Scientist: An arginine juts from a helix of our target, a bacterial acylphosphatase, and an 89-residue minibinder lays its sheet against that helix.

The target sequence is MREPIRRRYFAKGSVQGVGYRIFALRAAEMLSVKGWVRNLPDGRTVEVVGEADNHTLRAFEGQLRVGPDGALVQILERVDPDEDELLSGFEIRP

The starting binder is MSKFRRPVHFSGDGEVAVVLMEKNGKPIVVIQAEGVESLIFSDPELAERAARLAERLARSEKAKAVLEEIERRGLSPEEALERLEEALR

This is the structural model for those sequences.
């Protein structure tokens, strides 16, 4: 209904090795968010890109702030997306 | 477990979104708006109270302004909830 926007997030804290990427995938599937998620090499950051209307992204962000059981999300930082890549679904990236 | 087992979200013509979900077997309520720091209610009593406001928060034209006030004043979660309840009664 509304034009999609794209946002990029860094989730920081105890977020790797706790099922965070699968959690983000399931949230994105539930909300129909396009994008991707990956662990960063620092061992403590998960990068997420989401594309959807702004109402949907607010809900997605809420879930990312909470994370799965066992995660501690201390910070969810939003930054500018850095690409014009076409997104067709939501995937976990290496 | 609880009625929060599957995430449920509320959003409408207002600028606020509310997410009800479960973490570690406990209810969590998250209140989001653009340009405002998220409010997260993880204490079970506060989360249940916040959940009862969710639809009104999402529909309210004044909810975002209250969230801005809460952030500006540095209110605790309990104080924040009391302020929201007052504004939306």
């Amino acid at each position: 209904m509304r034009e999609p926007i794209r946002r990029r997030y860094f989730a920081k804290g105890s977020v790797q090795g706790v099922g965070y990427r699968i959690f983000a995938l399931r949230a994105a599937e539930m909300l129909s968010v396009k994008g991707w998620v990956r662990n960063l090499p620092d061992g403590r950051t998960v990068e997420v890109v989401g594309e959807a209307d702004n109402h949907t992204l607010r809900a997605f962000e809420g879930q990312l702030r909470v994370g799965p059981d066992g995660a501690l999300v201390q910070i969810l930082e939003r930054v500018d997306p850095d690409e014009d890549e076409l997104l067709s679904g939501f995937e976990i990236r290496p | 477990m609880s009625k929060f087992r599957r995430p449920v979200h509320f959003s409408g013509d207002g600028e606020v979104a509310v997410v009800l979900m479960e973490k570690n077997g406990k209810p969590i309520v998250v209140i989001q708006a653009e340009g405002v720091e998220s409010l997260i209610f993880s204490d079970p009593e506060l989360a249940e109270r916040a959940a009862r406001l969710a639809e009104r928060l999402a529909r309210s034209e004044k909810a975002k302004a209250v969230l801005e006030e809460i952030e500006r004043r540095g209110l605790s979660p309990e104080e924040a909830l009391e302020r929201l309840e007052e504004a939306l009664r």

How much here is measured?

Colleague: Nothing. The structures are models, and every effect on binding is a computed estimate, untested by experiment. That arginine is the target's R58.

Scientist: The first mutant makes G14Y and E15D in a binder loop. Is binding diminished?

Colleague: No, it is predicted to be enhanced. The binder's G14 only grazes target H55, and Y14 finds no lasting partner. E15 brushes target R58, whereas the shorter D15 hydrogen-bonds to target N54. That bond may explain the gain, though neither change is tried alone. Binder H9 also leaves target L31. This mutant becomes the incumbent, the design to beat.

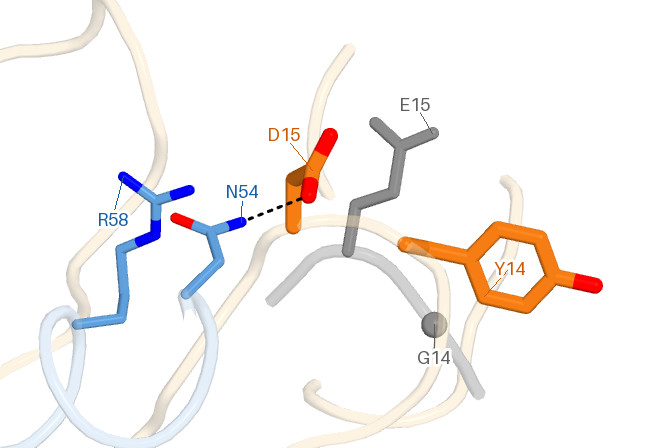
G14Y and E15D near target N54 and R58, with old side chains gray, new ones orange and target residues blue. Throughout, dashed lines are the polar contacts of just the one model drawn; some don't hold up in repeat predictions, and the text doesn't count them.

Scientist: Is N24V, in another loop, an improvement over the incumbent?

Colleague: No, it's a large predicted step backward. The binder's N24 rests against target D69 and hydrogen-bonds to it through its own backbone. With valine, no reliable complex emerges. Valine still has that backbone, so I suspect its branched, greasy side chain suits neither the loop's shape nor its polar neighbor.

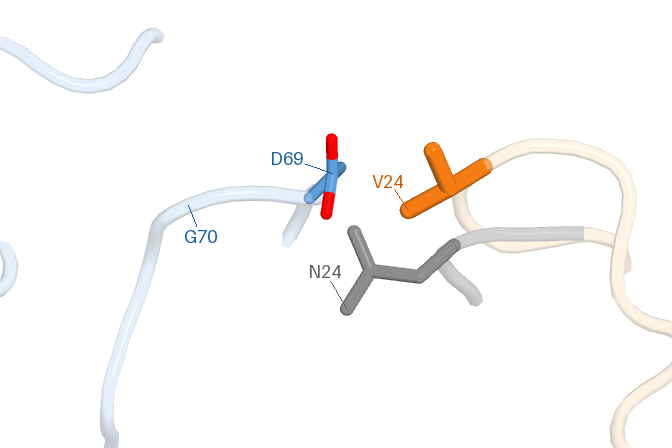
N24V beside target D69 and G70.

Scientist: With I28V and V30I in the third strand, would you call the binder stronger or weaker?

Colleague: Weaker, by prediction. Both original residues lean on target V66. The smaller V28 hardly reaches it, while I30 stays in contact. Binder K23 loses target P68 and binder I40 loses target R65, despite new contacts from binder H9 and S38. This mutant alone can't apportion the blame.

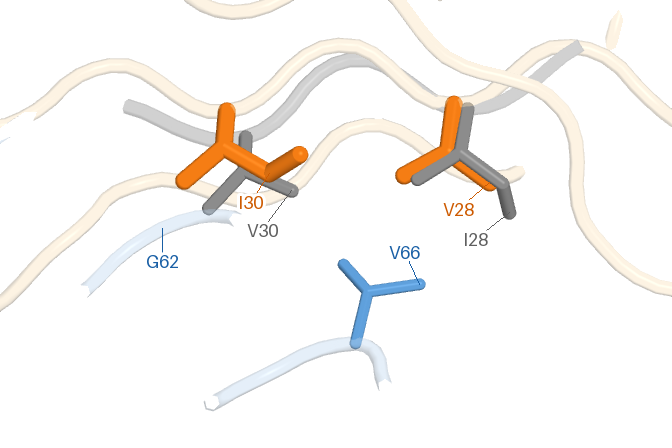
I28V and V30I near target G62 and V66.

Scientist: Rate N24D together with V30A.

Colleague: Very harmful, most likely, as the model finds no dependable binding arrangement. In the incumbent, N24 meets target D69 and V30 meets target V66. Aspartate brings an acid near another acid, and alanine removes hydrophobic bulk, but either change or their combination could be responsible.

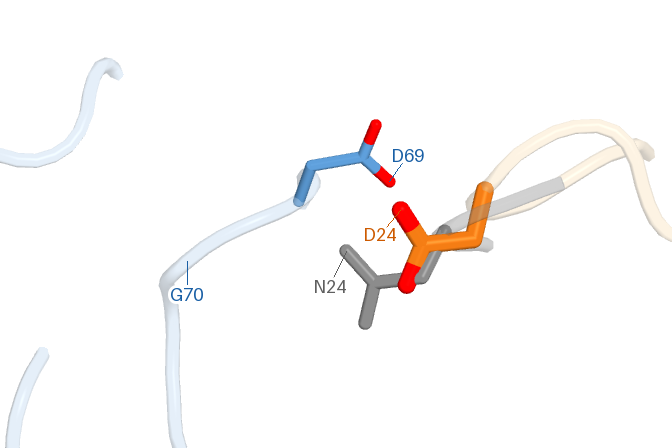
N24D beside target D69 and G70.

Scientist: Does M21E, in the second strand, bring about stronger binding?

Colleague: No, predicted binding weakens sharply. The binder's M21 nestles among target F23, Q63 and V66, and the glutamate mutant has no convincing placement. Methionine is flexible and nonpolar, a good fit beside an aromatic ring and a valine. Putting a charge there probably costs hydration with little in return.

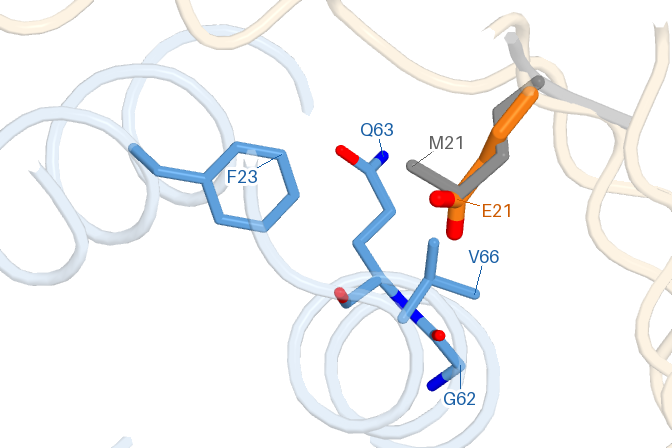
M21E laid onto the earlier design's pose, with target F23, G62, Q63 and V66.

Scientist: Is binding diminished by V30T?

Colleague: No, it is predicted to be about the same. Valine presses on target V66, while threonine only skims V66 and G62. Binder V19 picks up target G62, and binder K23 lets go of target P68. Threonine has nearly valine's shape, which may be why its hydroxyl is tolerated. The incumbent stays.

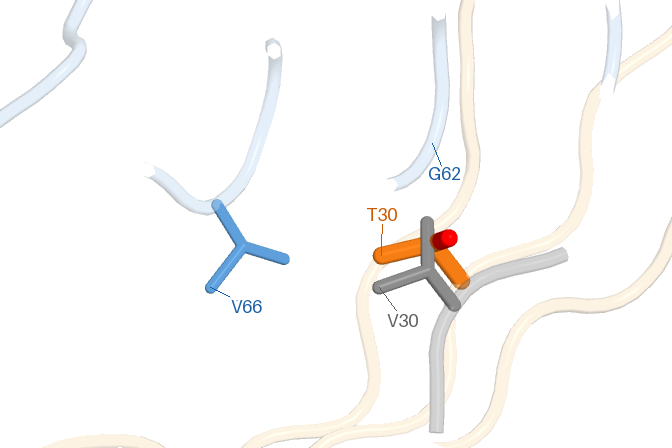
V30T near target G62 and V66.

Scientist: Is D15W an improvement?

Colleague: No, the prediction is a major step backward. The binder's D15 hydrogen-bonds to target N54, and with tryptophan the docking becomes uncertain. A bulky ring plausibly fits poorly in this polar corner, and it cannot accept hydrogen bonds as a carboxylate does.

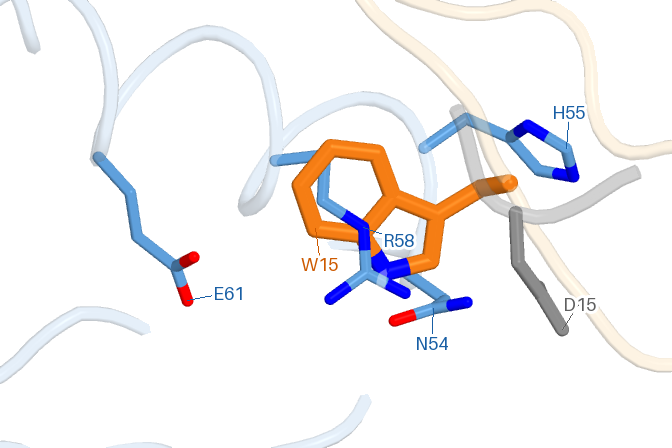
D15W laid onto the earlier design's pose, with target N54, H55, R58 and E61.

Scientist: If G12A is made in the same loop, is the result stronger or weaker?

Colleague: Weaker in the model. The backbone of binder G12 hydrogen-bonds to target H55, but alanine keeps no consistent contact, and binder D15 loses target N54 too. Binder H9 and S38 gain contacts that don't compensate. Glycine allows backbone angles that alanine disfavors, so the added methyl may reshape the loop.

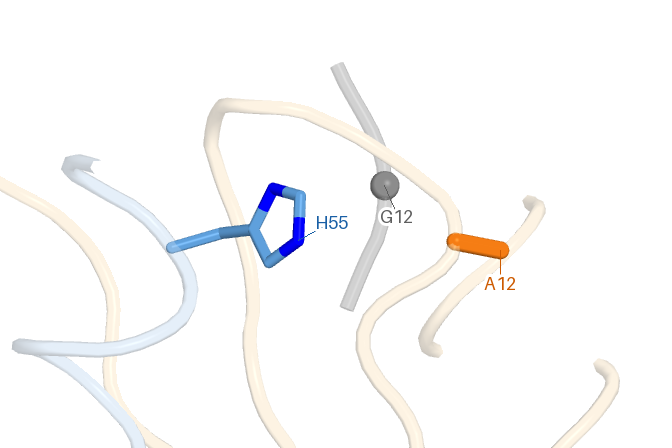
G12A beside target H55.

Scientist: Rate V30I on its own.

Colleague: Harmful, the prediction says. Isoleucine touches target V66 just as valine does, and binder H9 gains target L31. Yet binder K23 again loses target P68, and binder I40 loses target R65. The extra carbon may nudge the surfaces apart. So V30I costs something even without I28V.

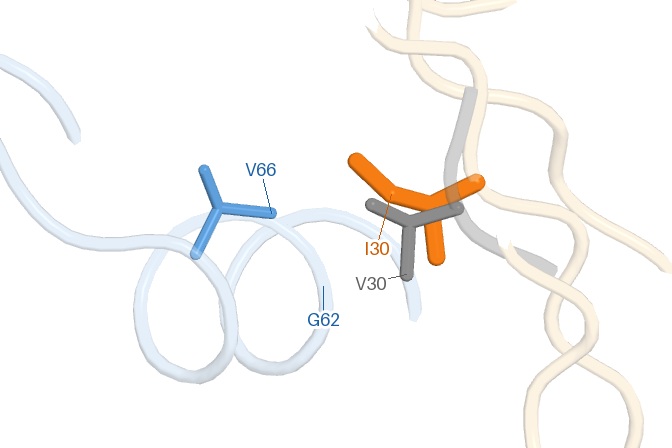
V30I near target G62 and V66.

Scientist: Does Q32D, further along that strand, strengthen binding?

Colleague: No, computed binding weakens greatly. The binder's Q32 lies across target R58, E61 and G62, while the aspartate mutant yields no trustworthy complex. An acid might seem attractive near R58, but this one is shorter than glutamine and may be repelled by E61.

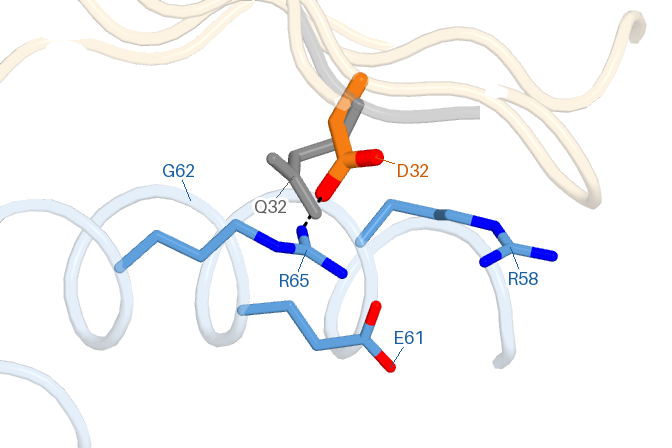
Q32D among target R58, E61, G62 and R65.

Scientist: Is binding diminished with H9I, in the first strand?

Colleague: No, it is expected to be undiminished, though no better. Histidine touches target A59, and isoleucine extends that to the hydrophobic M30 and L31. Binder A17 and V30 gain contacts, while binder Q32 loses target G62. The added packing looks suitable, and the contacts don't explain why it earns nothing. The incumbent keeps H9.

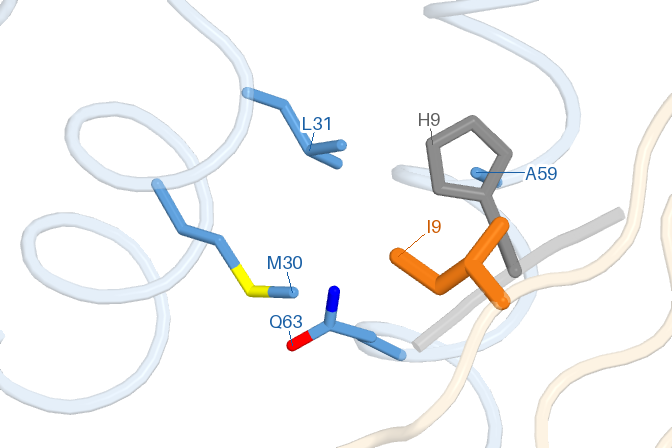
H9I against target M30, L31, A59 and Q63.

Scientist: Is K23N, in the second strand, an improvement?

Colleague: No, it's a long step backward in the prediction. The binder's K23 runs along target V66, P68 and D69 and hydrogen-bonds to the backbone of V66 and A71. With asparagine, the model can't settle on a complex. Lysine offers a long chain tipped with a positive charge, well suited to backbone carbonyls, and asparagine probably falls short of them.

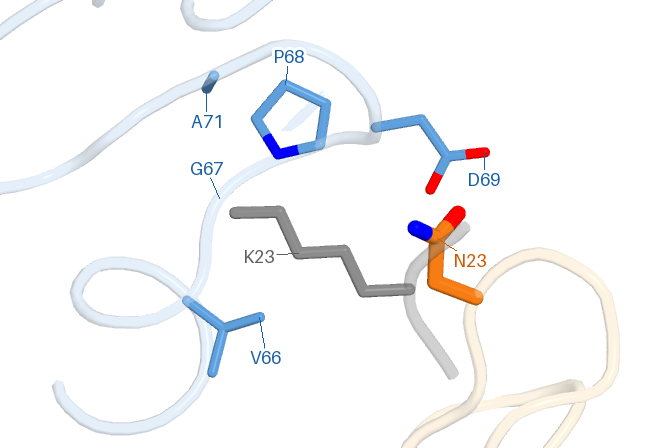
K23N laid onto the earlier design's pose, with target V66, G67, P68, D69 and A71.

Scientist: Would the loop change E34I make a stronger or weaker binder?

Colleague: Much weaker, as modeled. In the incumbent, E34 touches target R58 and forms salt bridges with R58 and R78. The isoleucine mutant has no credible docking. A hydrocarbon side chain cannot pair with those arginines, which is the likely reason.

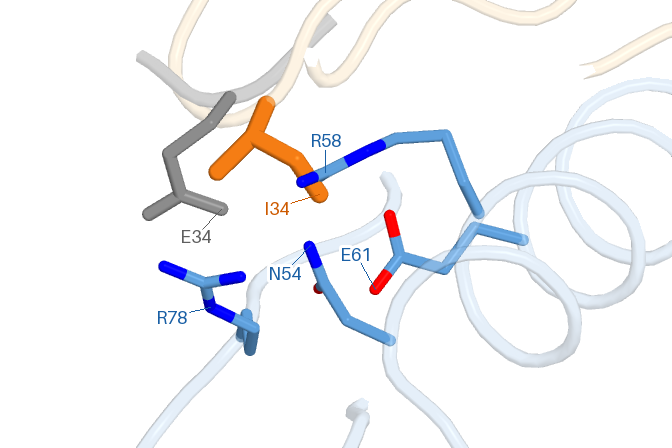
E34I laid onto the earlier design's pose, with target N54, R58, E61 and R78.

Scientist: Then rate E34D.

Colleague: Neutral, most likely, going by the model. The shorter aspartate gives up target R58 but keeps the salt bridge to R78. Together with E34I, that suggests charge matters more than length here. The incumbent retains E34.

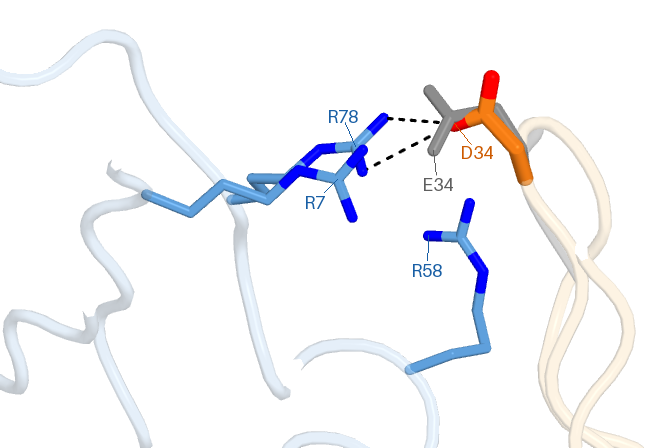
E34D near target R7, R58 and R78.

Scientist: Does the loop change S11N bring about stronger binding?

Colleague: No, predicted binding matches the incumbent's. Serine just brushes target H55, whereas asparagine rests on it and hydrogen-bonds to its backbone. Binder H9 and A17 add contacts too. Perhaps the new bond merely replaces one to water. The change isn't kept.

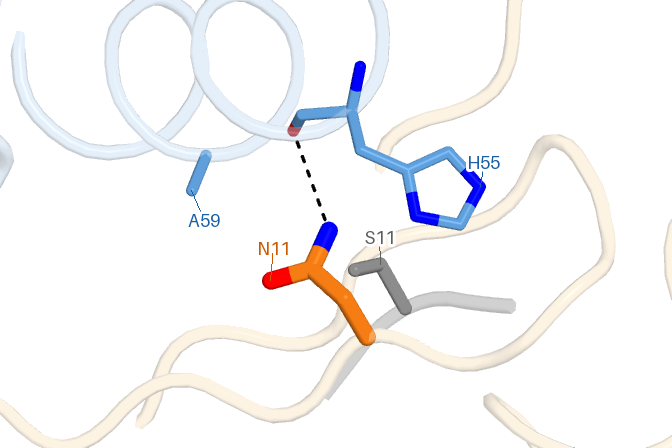
S11N near target H55 and A59.

Scientist: Is binding diminished by N24D alone?

Colleague: No, the model says it is enhanced. Like asparagine, D24 lies against target D69 and keeps its backbone hydrogen bond to it. It also bonds to the backbone of target G70, which may outweigh the nearby like charge. Elsewhere, binder H9, A17 and V30 gain target L31, A59 and G62 respectively, while binder Q32 loses G62. This is the new incumbent, and the earlier double mutant's setback now points to V30A, alone or in combination.

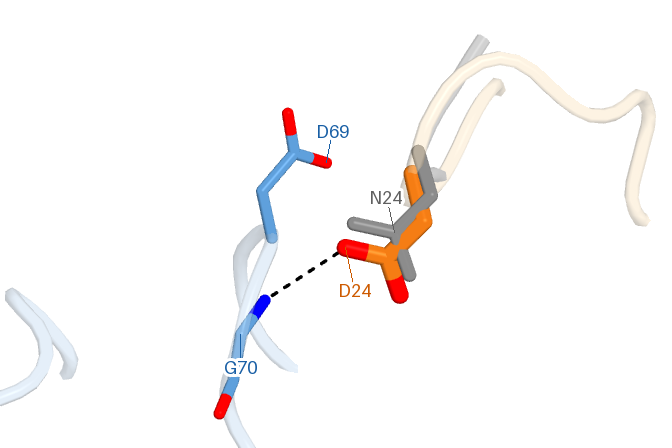
N24D beside target D69 and G70.

Scientist: Is A17D, in the second strand, an improvement over that incumbent?

Colleague: Yes, a predicted improvement, and it is kept. Alanine simply touches target R58 and A59. Aspartate lies against H55 and R58, hydrogen-bonding to the histidine and forming a salt bridge with the arginine, which probably drives the gain. Binder S11 now bonds to target H55, and binder S38 to target R65. Binder Q32 trades target E61 for G62, while binder H9 loses target L31 and binder D15 loses target N54.

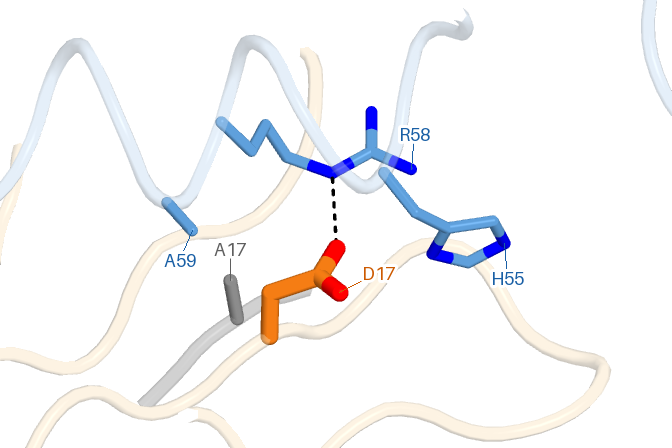
A17D near target H55, R58 and A59.

Scientist: Which design comes out best overall?

Colleague: That one, carrying G14Y, E15D, A17D and N24D. It is predicted to bind far better than the start, with a confidently modeled interface.

Its sequence is MSKFRRPVHFSGDYDVDVVLMEKDGKPIVVIQAEGVESLIFSDPELAERAARLAERLARSEKAKAVLEEIERRGLSPEEALERLEEALR

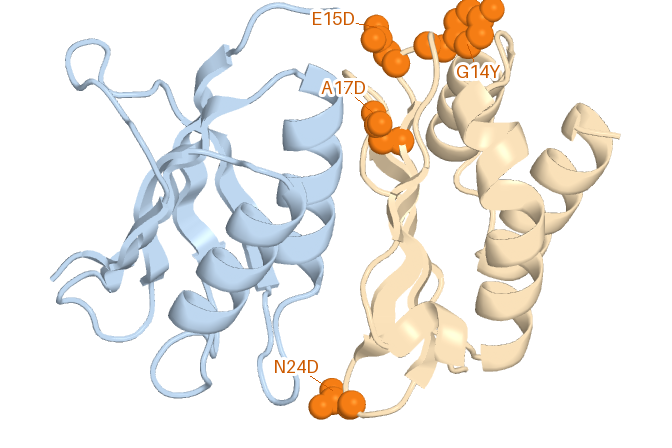
The final complex, with the target pale blue, the binder pale orange and side chains that differ from the start as orange spheres.

Scientist: So what does this target want from a binder?

Colleague: The predictions favor acids around its arginines. In the final model, binder D15, D17 and E34 all pair with target R58, with D15 also reaching target R2 and E34 reaching target R7 and R78. Aspartate serves at binder position 34 too, and glycine at 12 keeps a backbone bond to target H55.

Around target F23 and V66, they favor nonpolar methionine at binder position 21 and a valine-sized residue at 30. Binder position 32 does best keeping its longer, neutral glutamine. For the target loop from P68 to A71, they favor lysine at binder position 23 and aspartate at 24, both bonding to the target's backbone.

They argue against acids at binder positions 21 and 32, hydrophobic replacements at 15, 24 and 34, extra bulk at 12 and 30, and a short side chain at 23. Added contacts at 9 and 11 bring no predicted gain.